Interviewer: The target is a DUF721 domain-containing protein from Candidatus Falkowbacteria, possibly just one domain of it: MFTPIKNILISNVKSSGFSRQVDAAQAIEFFDKVIVEIFGSNVREKAKALYFKNQSLTIACLSSVFIQEMYLRRSKIIREINKKLGGEVVKSLKFRI

The starting antibody Fv, numbered sequentially along each chain, is: VH: QVQLVESGGGVVQPGRSLRLSCAASGFTFSDAHMHWVRQAPGKGLEWVAIIESDGGDKYYADSVKGRFTISRDNSKNTLHLQMNSLRAEDTAIYYCARQPEFKLEEGGLSGMDVWGQGTTVTVSS VL: QSVLTQPPSVSEAPRQRVTISCSGSSSIFRNYLINWYQQFPGKAPKLLIYYDNRRPSGVSDRFSGSKSGTSASLAISGLQSEDEAYYYCAALDISLSQWVFGGGTKLTVL

The two are predicted to dock like this:
């Protein structure tokens, strides 16, 4: 019987180092899913999460239009990523071109 | 036909409250952010508040923070502005305005692209 | 005392070109995306330009927007008497999540 991998990573991980690494990788992946849900699938080619450091997710955007539109929705983006992560992992977003 | 119709304006004394409504039709209301913008007699436009398309985040101009509350009911296609502790300087025509949620496939239209005709609020003793 | 500064009025002859400016006092202005609105007396505003230079469907190509440095401009070519109105620039202040309007410019067609 196989436990879903999410349950394994959340319930069985006992090292804070493993938890932080998993959360960072998932935060990046969940950002991509969340912006598709909010803005539509074509946005995937216009913005990309680069890395997660110090509770902040850094995102590259193709133009200031995408920075503005994502910044407007930043609180929702953070809430939806954290909802998928099951905790208050991401605290802020940083946008760059 | 996309349409926004404001209601609930009137004459009230300072310190009193008033609730404005905006009825939306002709578009998917939950696909748009909504604004209130006001214009005092003989003056320019002043932005008042925004509420996101799903009712999540709300932002206010400093002049109304703590006194005004923006809200929406997506099941009824209505936007509201609860105005408490009204002051003479709140006297204005109040417009609701639509900002479509950003959609790249549709050219990325943004801005307050549809406005109502406004409802007048007069605060005087 | 708007963050966005516009001249109170401009005027020009019919069929000519006029430019209405919108400026900010800080380097933050370079990151603003400027919208323009037209308002006739007694009427609701109408969106003319968004994201600095894009026109919504149904807006004449006589209207154009541009932005450079700390100044943005609305240009109107082939002026007509029906262009007499107030014109407002607007932008989102990203750091506050607050929208701001310029003070407005009255256009008179002589």

Designer: Every structure and binding effect discussed here comes from computational prediction, and none is measured.

Interviewer: The first mutant is heavy-chain D54Q + light-chain I94L. Asp54, in CDR-H2, forms salt bridges with the target's Arg73 and Lys76, while Ile94, in CDR-L3, rests on its Tyr71. What happens?

Designer: Predicted binding is essentially unchanged, so the starting design remains the running best. Gln54 finds no lasting partner, while Leu94 still rests on Tyr71 and hydrogen-bonds to it through its own backbone. Gains and losses may cancel.

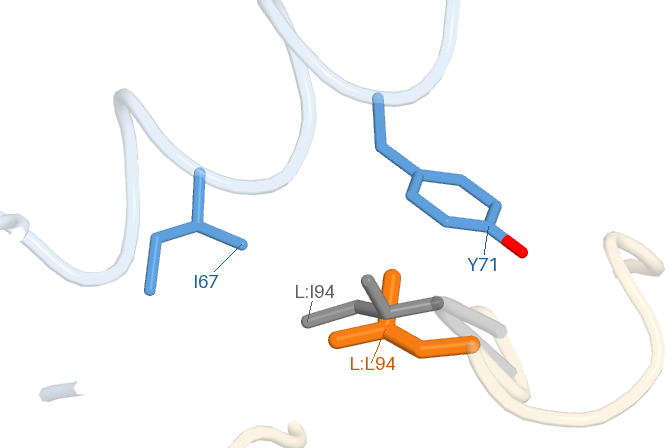
Light-chain I94L near target Ile67 and Tyr71, with the old binder overlaid on the new pose, the old side chain gray, the new one orange and target residues blue. Dashes in these pictures mark polar contacts in a single prediction; the description keeps to bonds found in a majority of the models.

Interviewer: What about heavy-chain E52L + G56R, both in CDR-H2? Glu52 pairs with the target's Arg73, and Gly56 has no stable contact.

Designer: Predicted affinity rises sharply, and this becomes the running best. Leu52 lies against target Leu72, and Arg56 against target Arg79 despite their like charges. Added packing plausibly outweighs the repulsion and the lost salt bridge, though either substitution could be responsible.

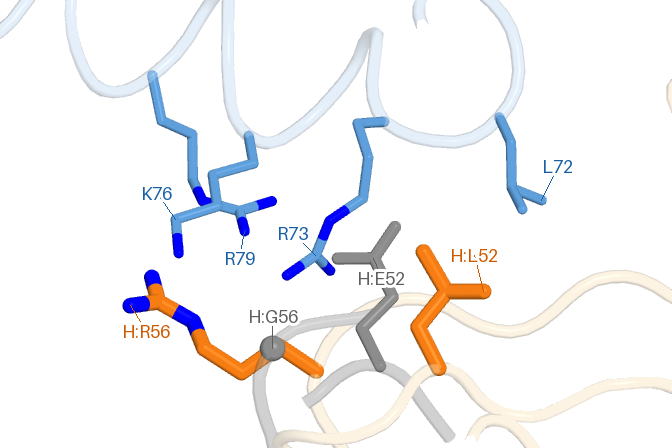
Heavy-chain E52L + G56R with target Leu72, Arg73, Lys76 and Arg79.

Interviewer: Heavy-chain R56G + light-chain L92F removes that arginine from target Arg79 and enlarges a CDR-L3 leucine touching target Gln68. How does it fare?

Designer: It underperforms in silico. Phe92 reaches the target's Tyr71 and Leu72, but Gly56 has no steady partner, and light-chain Tyr51 loses its hydrogen bond to target Glu69. The lost packing on Arg79 may matter, or the ring may disturb its neighbours.

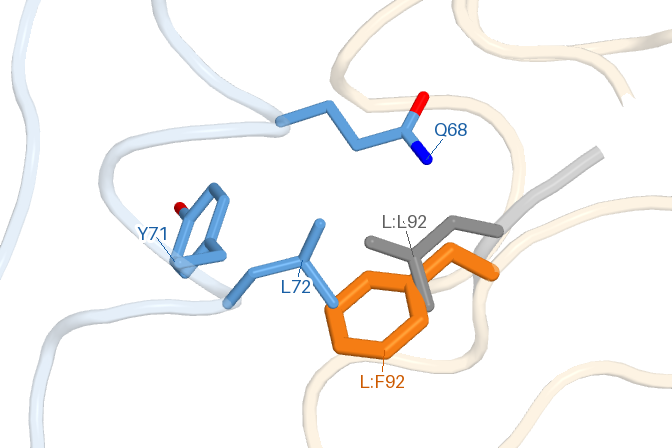
Light-chain L92F with target Gln68, Tyr71 and Leu72.

Interviewer: Take heavy-chain S53T + L104R. Ser53 only grazes the target's Arg73, while Leu104, in CDR-H3, sits against its Asn42, Val43 and Phe66.

Designer: Predicted binding is far weaker, and the complex cannot be modelled reliably. A charged arginine may suit that largely nonpolar patch poorly, but there are no trustworthy contacts to confirm it.

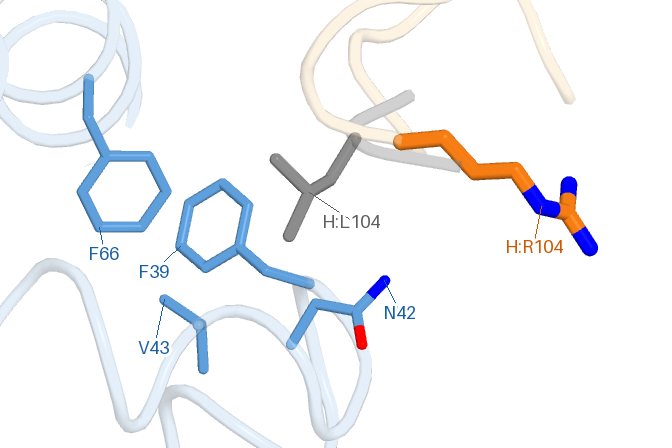
Heavy-chain L104R with target Phe39, Asn42, Val43 and Phe66.

Interviewer: And heavy-chain I50L + E101H? Ile50 has no persistent contact, and Glu101, in CDR-H3, forms a salt bridge with target Arg73.

Designer: The pair is predicted to weaken binding greatly. Leu50 just brushes target Leu72, and His101 offers Arg73 only a hydrogen bond. A mostly neutral histidine probably compensates the arginine's charge less well than a carboxylate does.

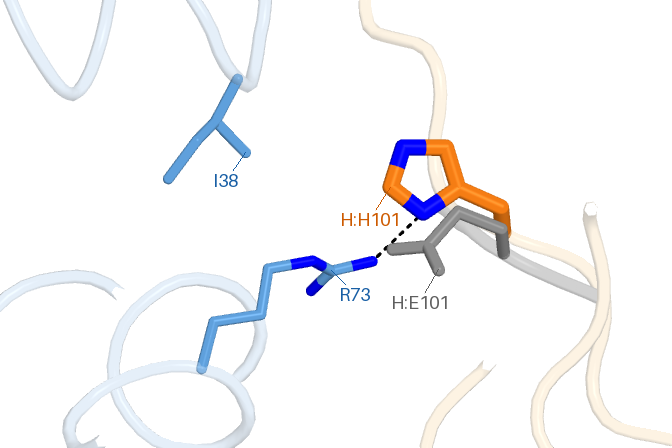
Heavy-chain E101H with target Ile38 and Arg73.

Interviewer: Next is heavy-chain R56Q + light-chain L33E + Y51V. Arg56 lies along target Arg79. Leu33, in CDR-L1, covers the target's Ser64, Val65 and Gln68, and Tyr51, in CDR-L2, touches its Val65 and hydrogen-bonds to Glu69.

Designer: Predicted affinity falls. Glu33 gains a hydrogen bond to Ser64 but leaves Gln68, Val51 keeps only Val65, and Gln56 scarcely reaches Arg79. Packing thins at all three sites, which may explain the drop.

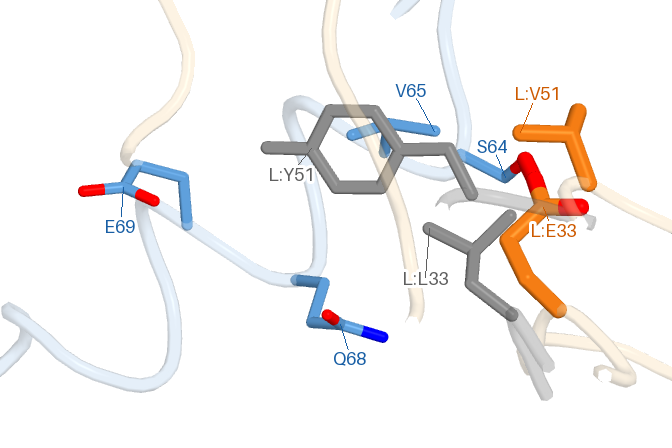
Light-chain L33E + Y51V with target Ser64, Val65, Gln68 and Glu69.

Interviewer: What does light-chain I94Y + S97N do in CDR-L3? Ile94 contacts the target's Tyr71, and Ser97 hydrogen-bonds to its Arg74.

Designer: It outperforms in silico and takes over as the running best. Tyr94 spreads across the target's Ile67, Gln68 and Tyr71, with its backbone bonding to Arg74. Asn97 keeps the Arg74 bond and also reaches the backbone of target Tyr71 and Leu72. A broad ring and a longer polar side chain seem to fit this helix, though their shares cannot be separated.

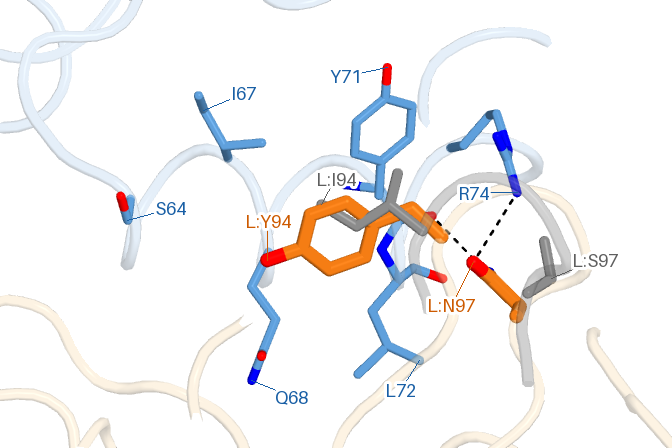
Light-chain I94Y + S97N with target Ser64, Ile67, Gln68, Tyr71, Leu72 and Arg74.

Interviewer: Light-chain L33V + Y94I shortens the leucine on target Ser64, Val65 and Gln68, and replaces that tyrosine on Ile67, Gln68 and Tyr71. What is the result?

Designer: Predicted binding is much weaker. Val33 holds only Val65, Ile94 misses Ile67, and light-chain Asn97 loses its bond to the Tyr71 backbone. Both smaller side chains apparently leave target surface uncovered.

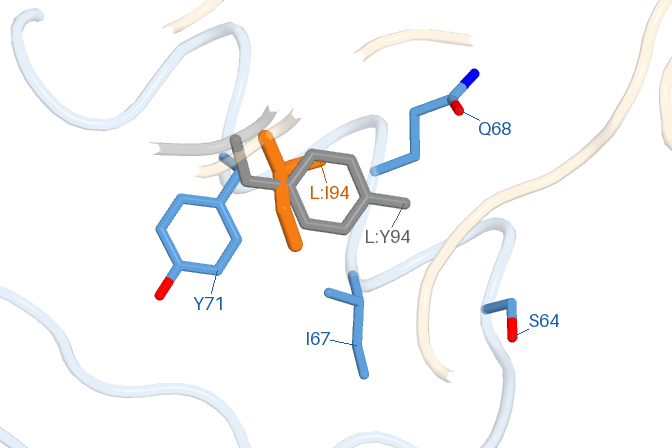
Light-chain Y94I with target Ser64, Ile67, Gln68 and Tyr71.

Interviewer: How about heavy-chain D57Y + light-chain L92N? Asp57, in CDR-H2, pairs with the target's Arg79, and Leu92 now touches its Gln68 and Leu72.

Designer: Predicted affinity falls steeply. Tyr57 lies on target Ser75 and Lys76 and hydrogen-bonds to Arg79, but the salt bridge is gone. Asn92 hardly meets Gln68. The likely costs are a missing acid beside basic residues and lost nonpolar contact with Leu72.

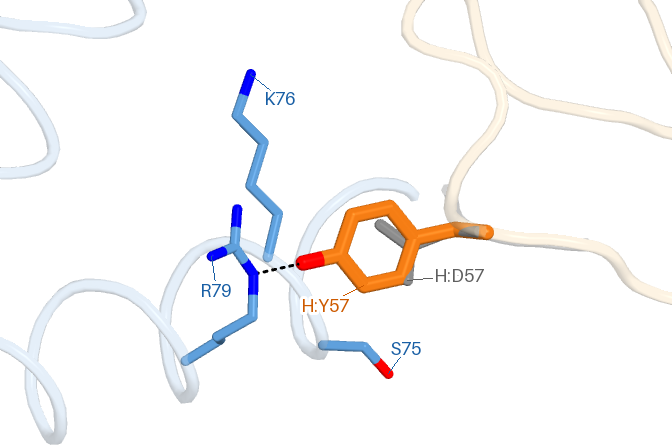
Heavy-chain D57Y with target Ser75, Lys76 and Arg79.

Interviewer: Consider heavy-chain S53T + light-chain Y94K. In the running best, Ser53 hydrogen-bonds to target Arg73, and Tyr94 covers target Ile67, Gln68 and Tyr71.

Designer: This mutant underperforms in silico. Thr53 makes no steady contact, while Lys94 keeps Gln68 and Tyr71 but gives up Ile67. A flexible lysine may replace only part of the ring's surface, and the lost Arg73 bond could contribute.

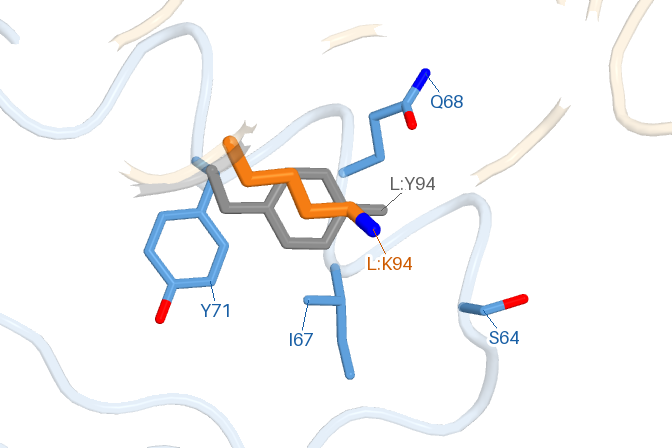
Light-chain Y94K with target Ser64, Ile67, Gln68 and Tyr71.

Interviewer: Heavy-chain D57V + light-chain L33T changes the aspartate paired with target Arg79 and the leucine over target Ser64, Val65 and Gln68. What is predicted?

Designer: Far weaker binding, with no dependable placement of the antibody. Valine cannot form a salt bridge and threonine has less reach than leucine, but those explanations rest on chemistry alone.

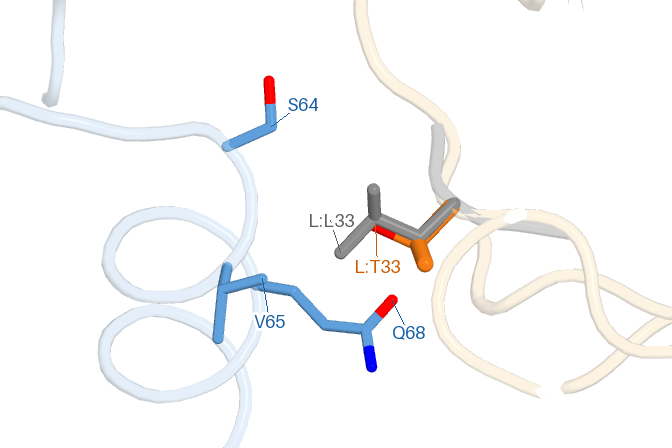
Light-chain L33T with target Ser64, Val65 and Gln68, the mutant overlaid on the earlier design's pose.

Interviewer: And heavy-chain L52N + S53G? Leu52 rests on the target's Leu72, and Ser53 bonds to its Arg73.

Designer: Together they are predicted to weaken binding. Asn52 still touches Leu72 and hydrogen-bonds to its backbone, but Gly53 has no lasting contact. Heavy-chain Asp57 and Tyr59 also let go of target Arg79 and Ser75, suggesting that CDR-H2 sits less well.

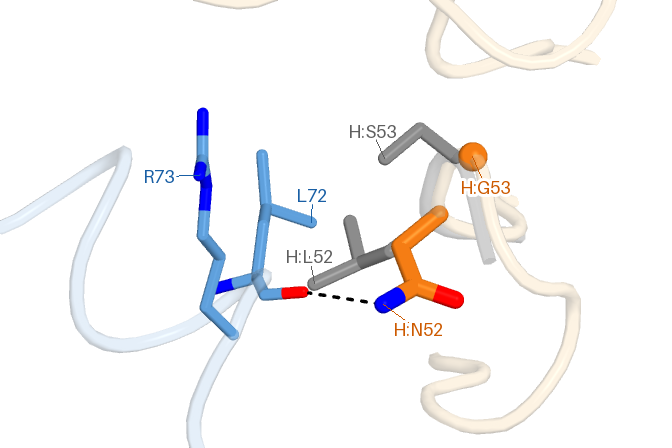
Heavy-chain L52N + S53G with target Leu72 and Arg73, the old binder overlaid on the new pose.

Interviewer: Now heavy-chain L52E + Q99H + L104V. Leu52 lies on target Leu72, which Gln99 only skims from CDR-H3, and Leu104 contacts target Asn42, Val43 and Phe66.

Designer: Predicted binding is stronger, making this the running best. Glu52 regains its salt bridge with target Arg73 as heavy-chain Glu101 gives that up, and His99 remains peripheral. Val104 touches the target's Asn42, Val43 and Lys46 and forms a main-chain hydrogen bond with Phe39, while heavy-chain Lys103 bonds to the backbone of target Ile38. The smaller valine may let CDR-H3 settle closer, although no substitution is isolated here.

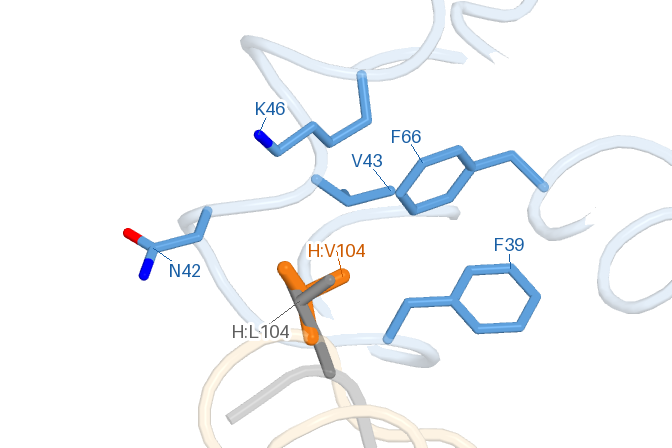
Heavy-chain L104V with target Phe39, Asn42, Val43, Lys46 and Phe66.

Interviewer: What of heavy-chain F102G + S110Y + light-chain Y94F? In CDR-H3, Phe102 nestles among the target's Phe39, Val65, Phe66 and Glu69, and Ser110 hydrogen-bonds to Glu69. Tyr94 now covers target Gln68 and Tyr71.

Designer: It underperforms severely in silico, and no credible binding arrangement emerges. Removing Phe102 would empty a hydrophobic patch, making it my main suspect, but the other substitutions cannot be cleared.

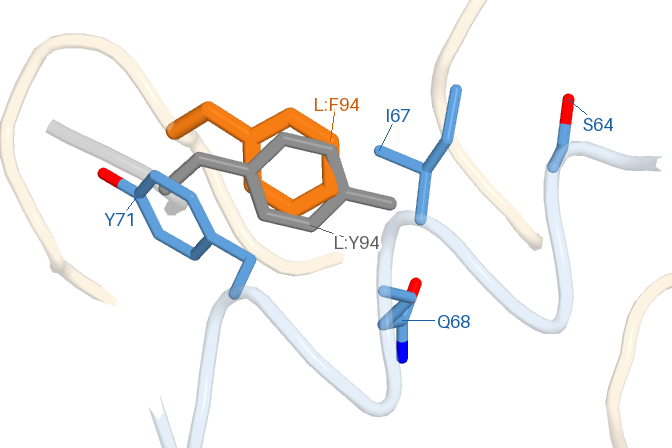
Light-chain Y94F with target Ser64, Ile67, Gln68 and Tyr71.

Interviewer: Then there is light-chain L33Y + Y94V + N97G. Leu33 covers target Ser64, Val65 and Gln68, Tyr94 lies on Gln68 and Tyr71, and Asn97 bonds to Arg74 and the backbone of Tyr71 and Leu72.

Designer: Predicted affinity falls a long way. Tyr33 keeps the leucine's contacts and adds a bond to Gln68 through its own backbone. However, Val94 leaves Gln68, and Gly97 loses the asparagine's hydrogen bonds, so the damage probably lies in CDR-L3.

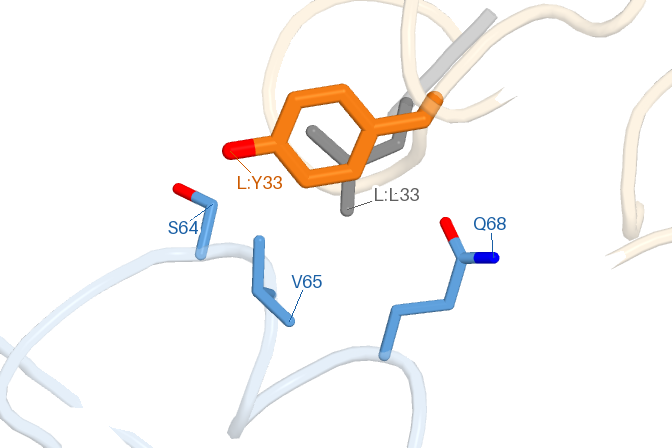
Light-chain L33Y with target Ser64, Val65 and Gln68.

Interviewer: How does heavy-chain R56M + S110Q compare? Arg56 lies against the like-charged target Arg79, and Ser110 bonds to target Glu69.

Designer: Predicted binding is about level, and the running best stays. Met56 still rests on Arg79, while Gln110 barely reaches Glu69. Position 56 may need a long packing side chain more than a charge, though relief from repulsion could be masking the lost hydrogen bond.

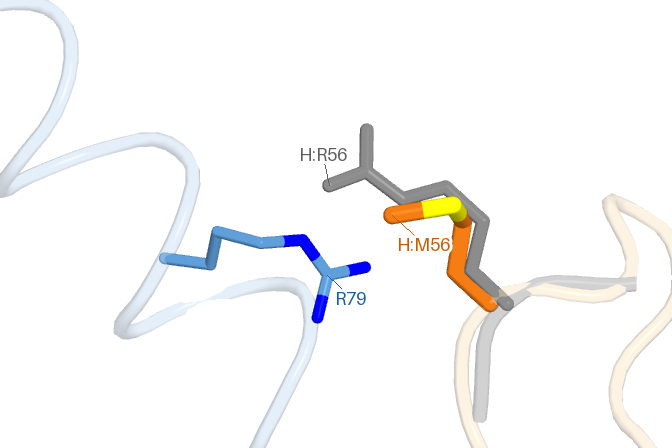
Heavy-chain R56M with target Arg79.

Interviewer: What about heavy-chain H99D + light-chain L33I? His99 makes only glancing contact with target Leu72, and Leu33 spans target Ser64, Val65 and Gln68.

Designer: They are predicted to weaken binding drastically, leaving the complex too uncertain to read contacts from. An acid near Leu72 could be costly, as could isoleucine's branching close to the backbone. Valine and threonine share that branching, and their position 33 mutants also fare badly.

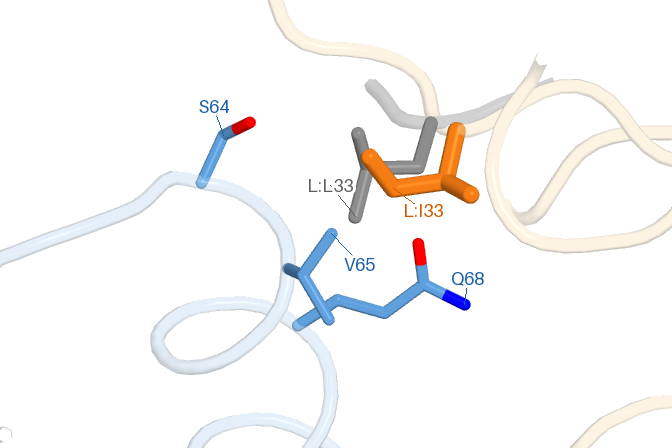
Light-chain L33I with target Ser64, Val65 and Gln68.

Interviewer: And heavy-chain H33L + R56S? His33, in CDR-H1, sits against the target's Leu72 and Arg73, and Arg56 against its Arg79.

Designer: Predicted binding is far weaker. Leu33 touches only Arg73, and Ser56 trades packing on Arg79 for a hydrogen bond. Heavy-chain Glu52 loses its salt bridge to Arg73, and heavy-chain Asp54 switches from target Lys76 to Arg79. Reduced packing and a disturbed charge network are plausible causes.

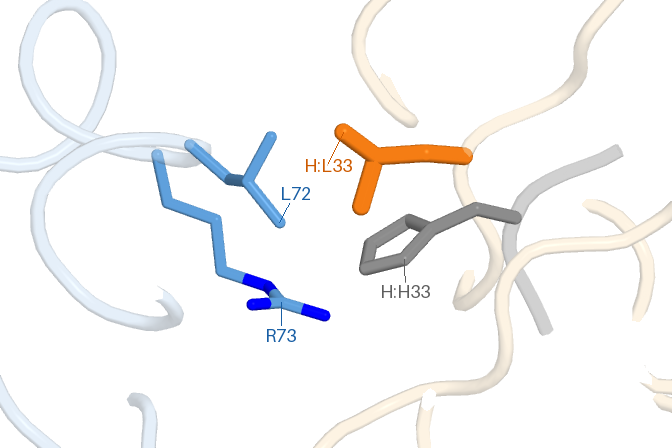
Heavy-chain H33L with target Leu72 and Arg73.

Interviewer: Which design is best overall?

Designer: The one carrying heavy-chain G56R + Q99H + L104V and light-chain I94Y + S97N, with heavy-chain Glu52 restored. It far outperforms the start in silico, and its interface is modelled with confidence: VH: QVQLVESGGGVVQPGRSLRLSCAASGFTFSDAHMHWVRQAPGKGLEWVAIIESDGRDKYYADSVKGRFTISRDNSKNTLHLQMNSLRAEDTAIYYCARHPEFKVEEGGLSGMDVWGQGTTVTVSS VL: QSVLTQPPSVSEAPRQRVTISCSGSSSIFRNYLINWYQQFPGKAPKLLIYYDNRRPSGVSDRFSGSKSGTSASLAISGLQSEDEAYYYCAALDYSLNQWVFGGGTKLTVL

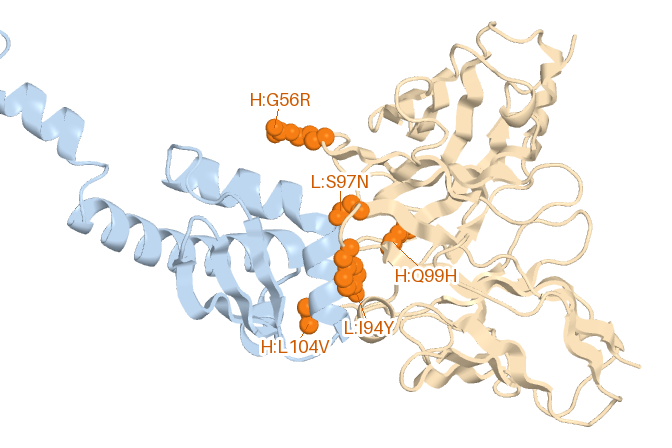
The whole final complex, with the target pale blue, the binder pale orange and side chains that differ from the start as orange spheres.

Interviewer: So what does this target want from a binder?

Designer: With the caution that substitutions always come in groups, the predictions favor acids at heavy-chain 52, 54 and 57, facing the target's Arg73, Lys76 and Arg79, though leucine also serves at 52 while heavy-chain Glu101 pairs with Arg73. Heavy-chain 56 suits a long side chain, arginine or methionine, and heavy-chain His33 covers target Leu72 and Arg73. In CDR-H3, they favor aromatic Phe102 against target Phe39, Val65 and Phe66, and a compact nonpolar residue at 104, with Lys103 and Glu105 bonding to the target backbone between Ile38 and Asn42.

On the light chain, they favor Leu33 and Tyr51 around target Val65, Leu92 on Leu72, Tyr94 across Gln68 and Tyr71, and Asn97 bonding to Arg74 and the nearby backbone. They argue against shrinking these side chains, putting valine, threonine or isoleucine at light-chain 33, placing arginine at heavy-chain 104, or removing the acid at heavy-chain 57.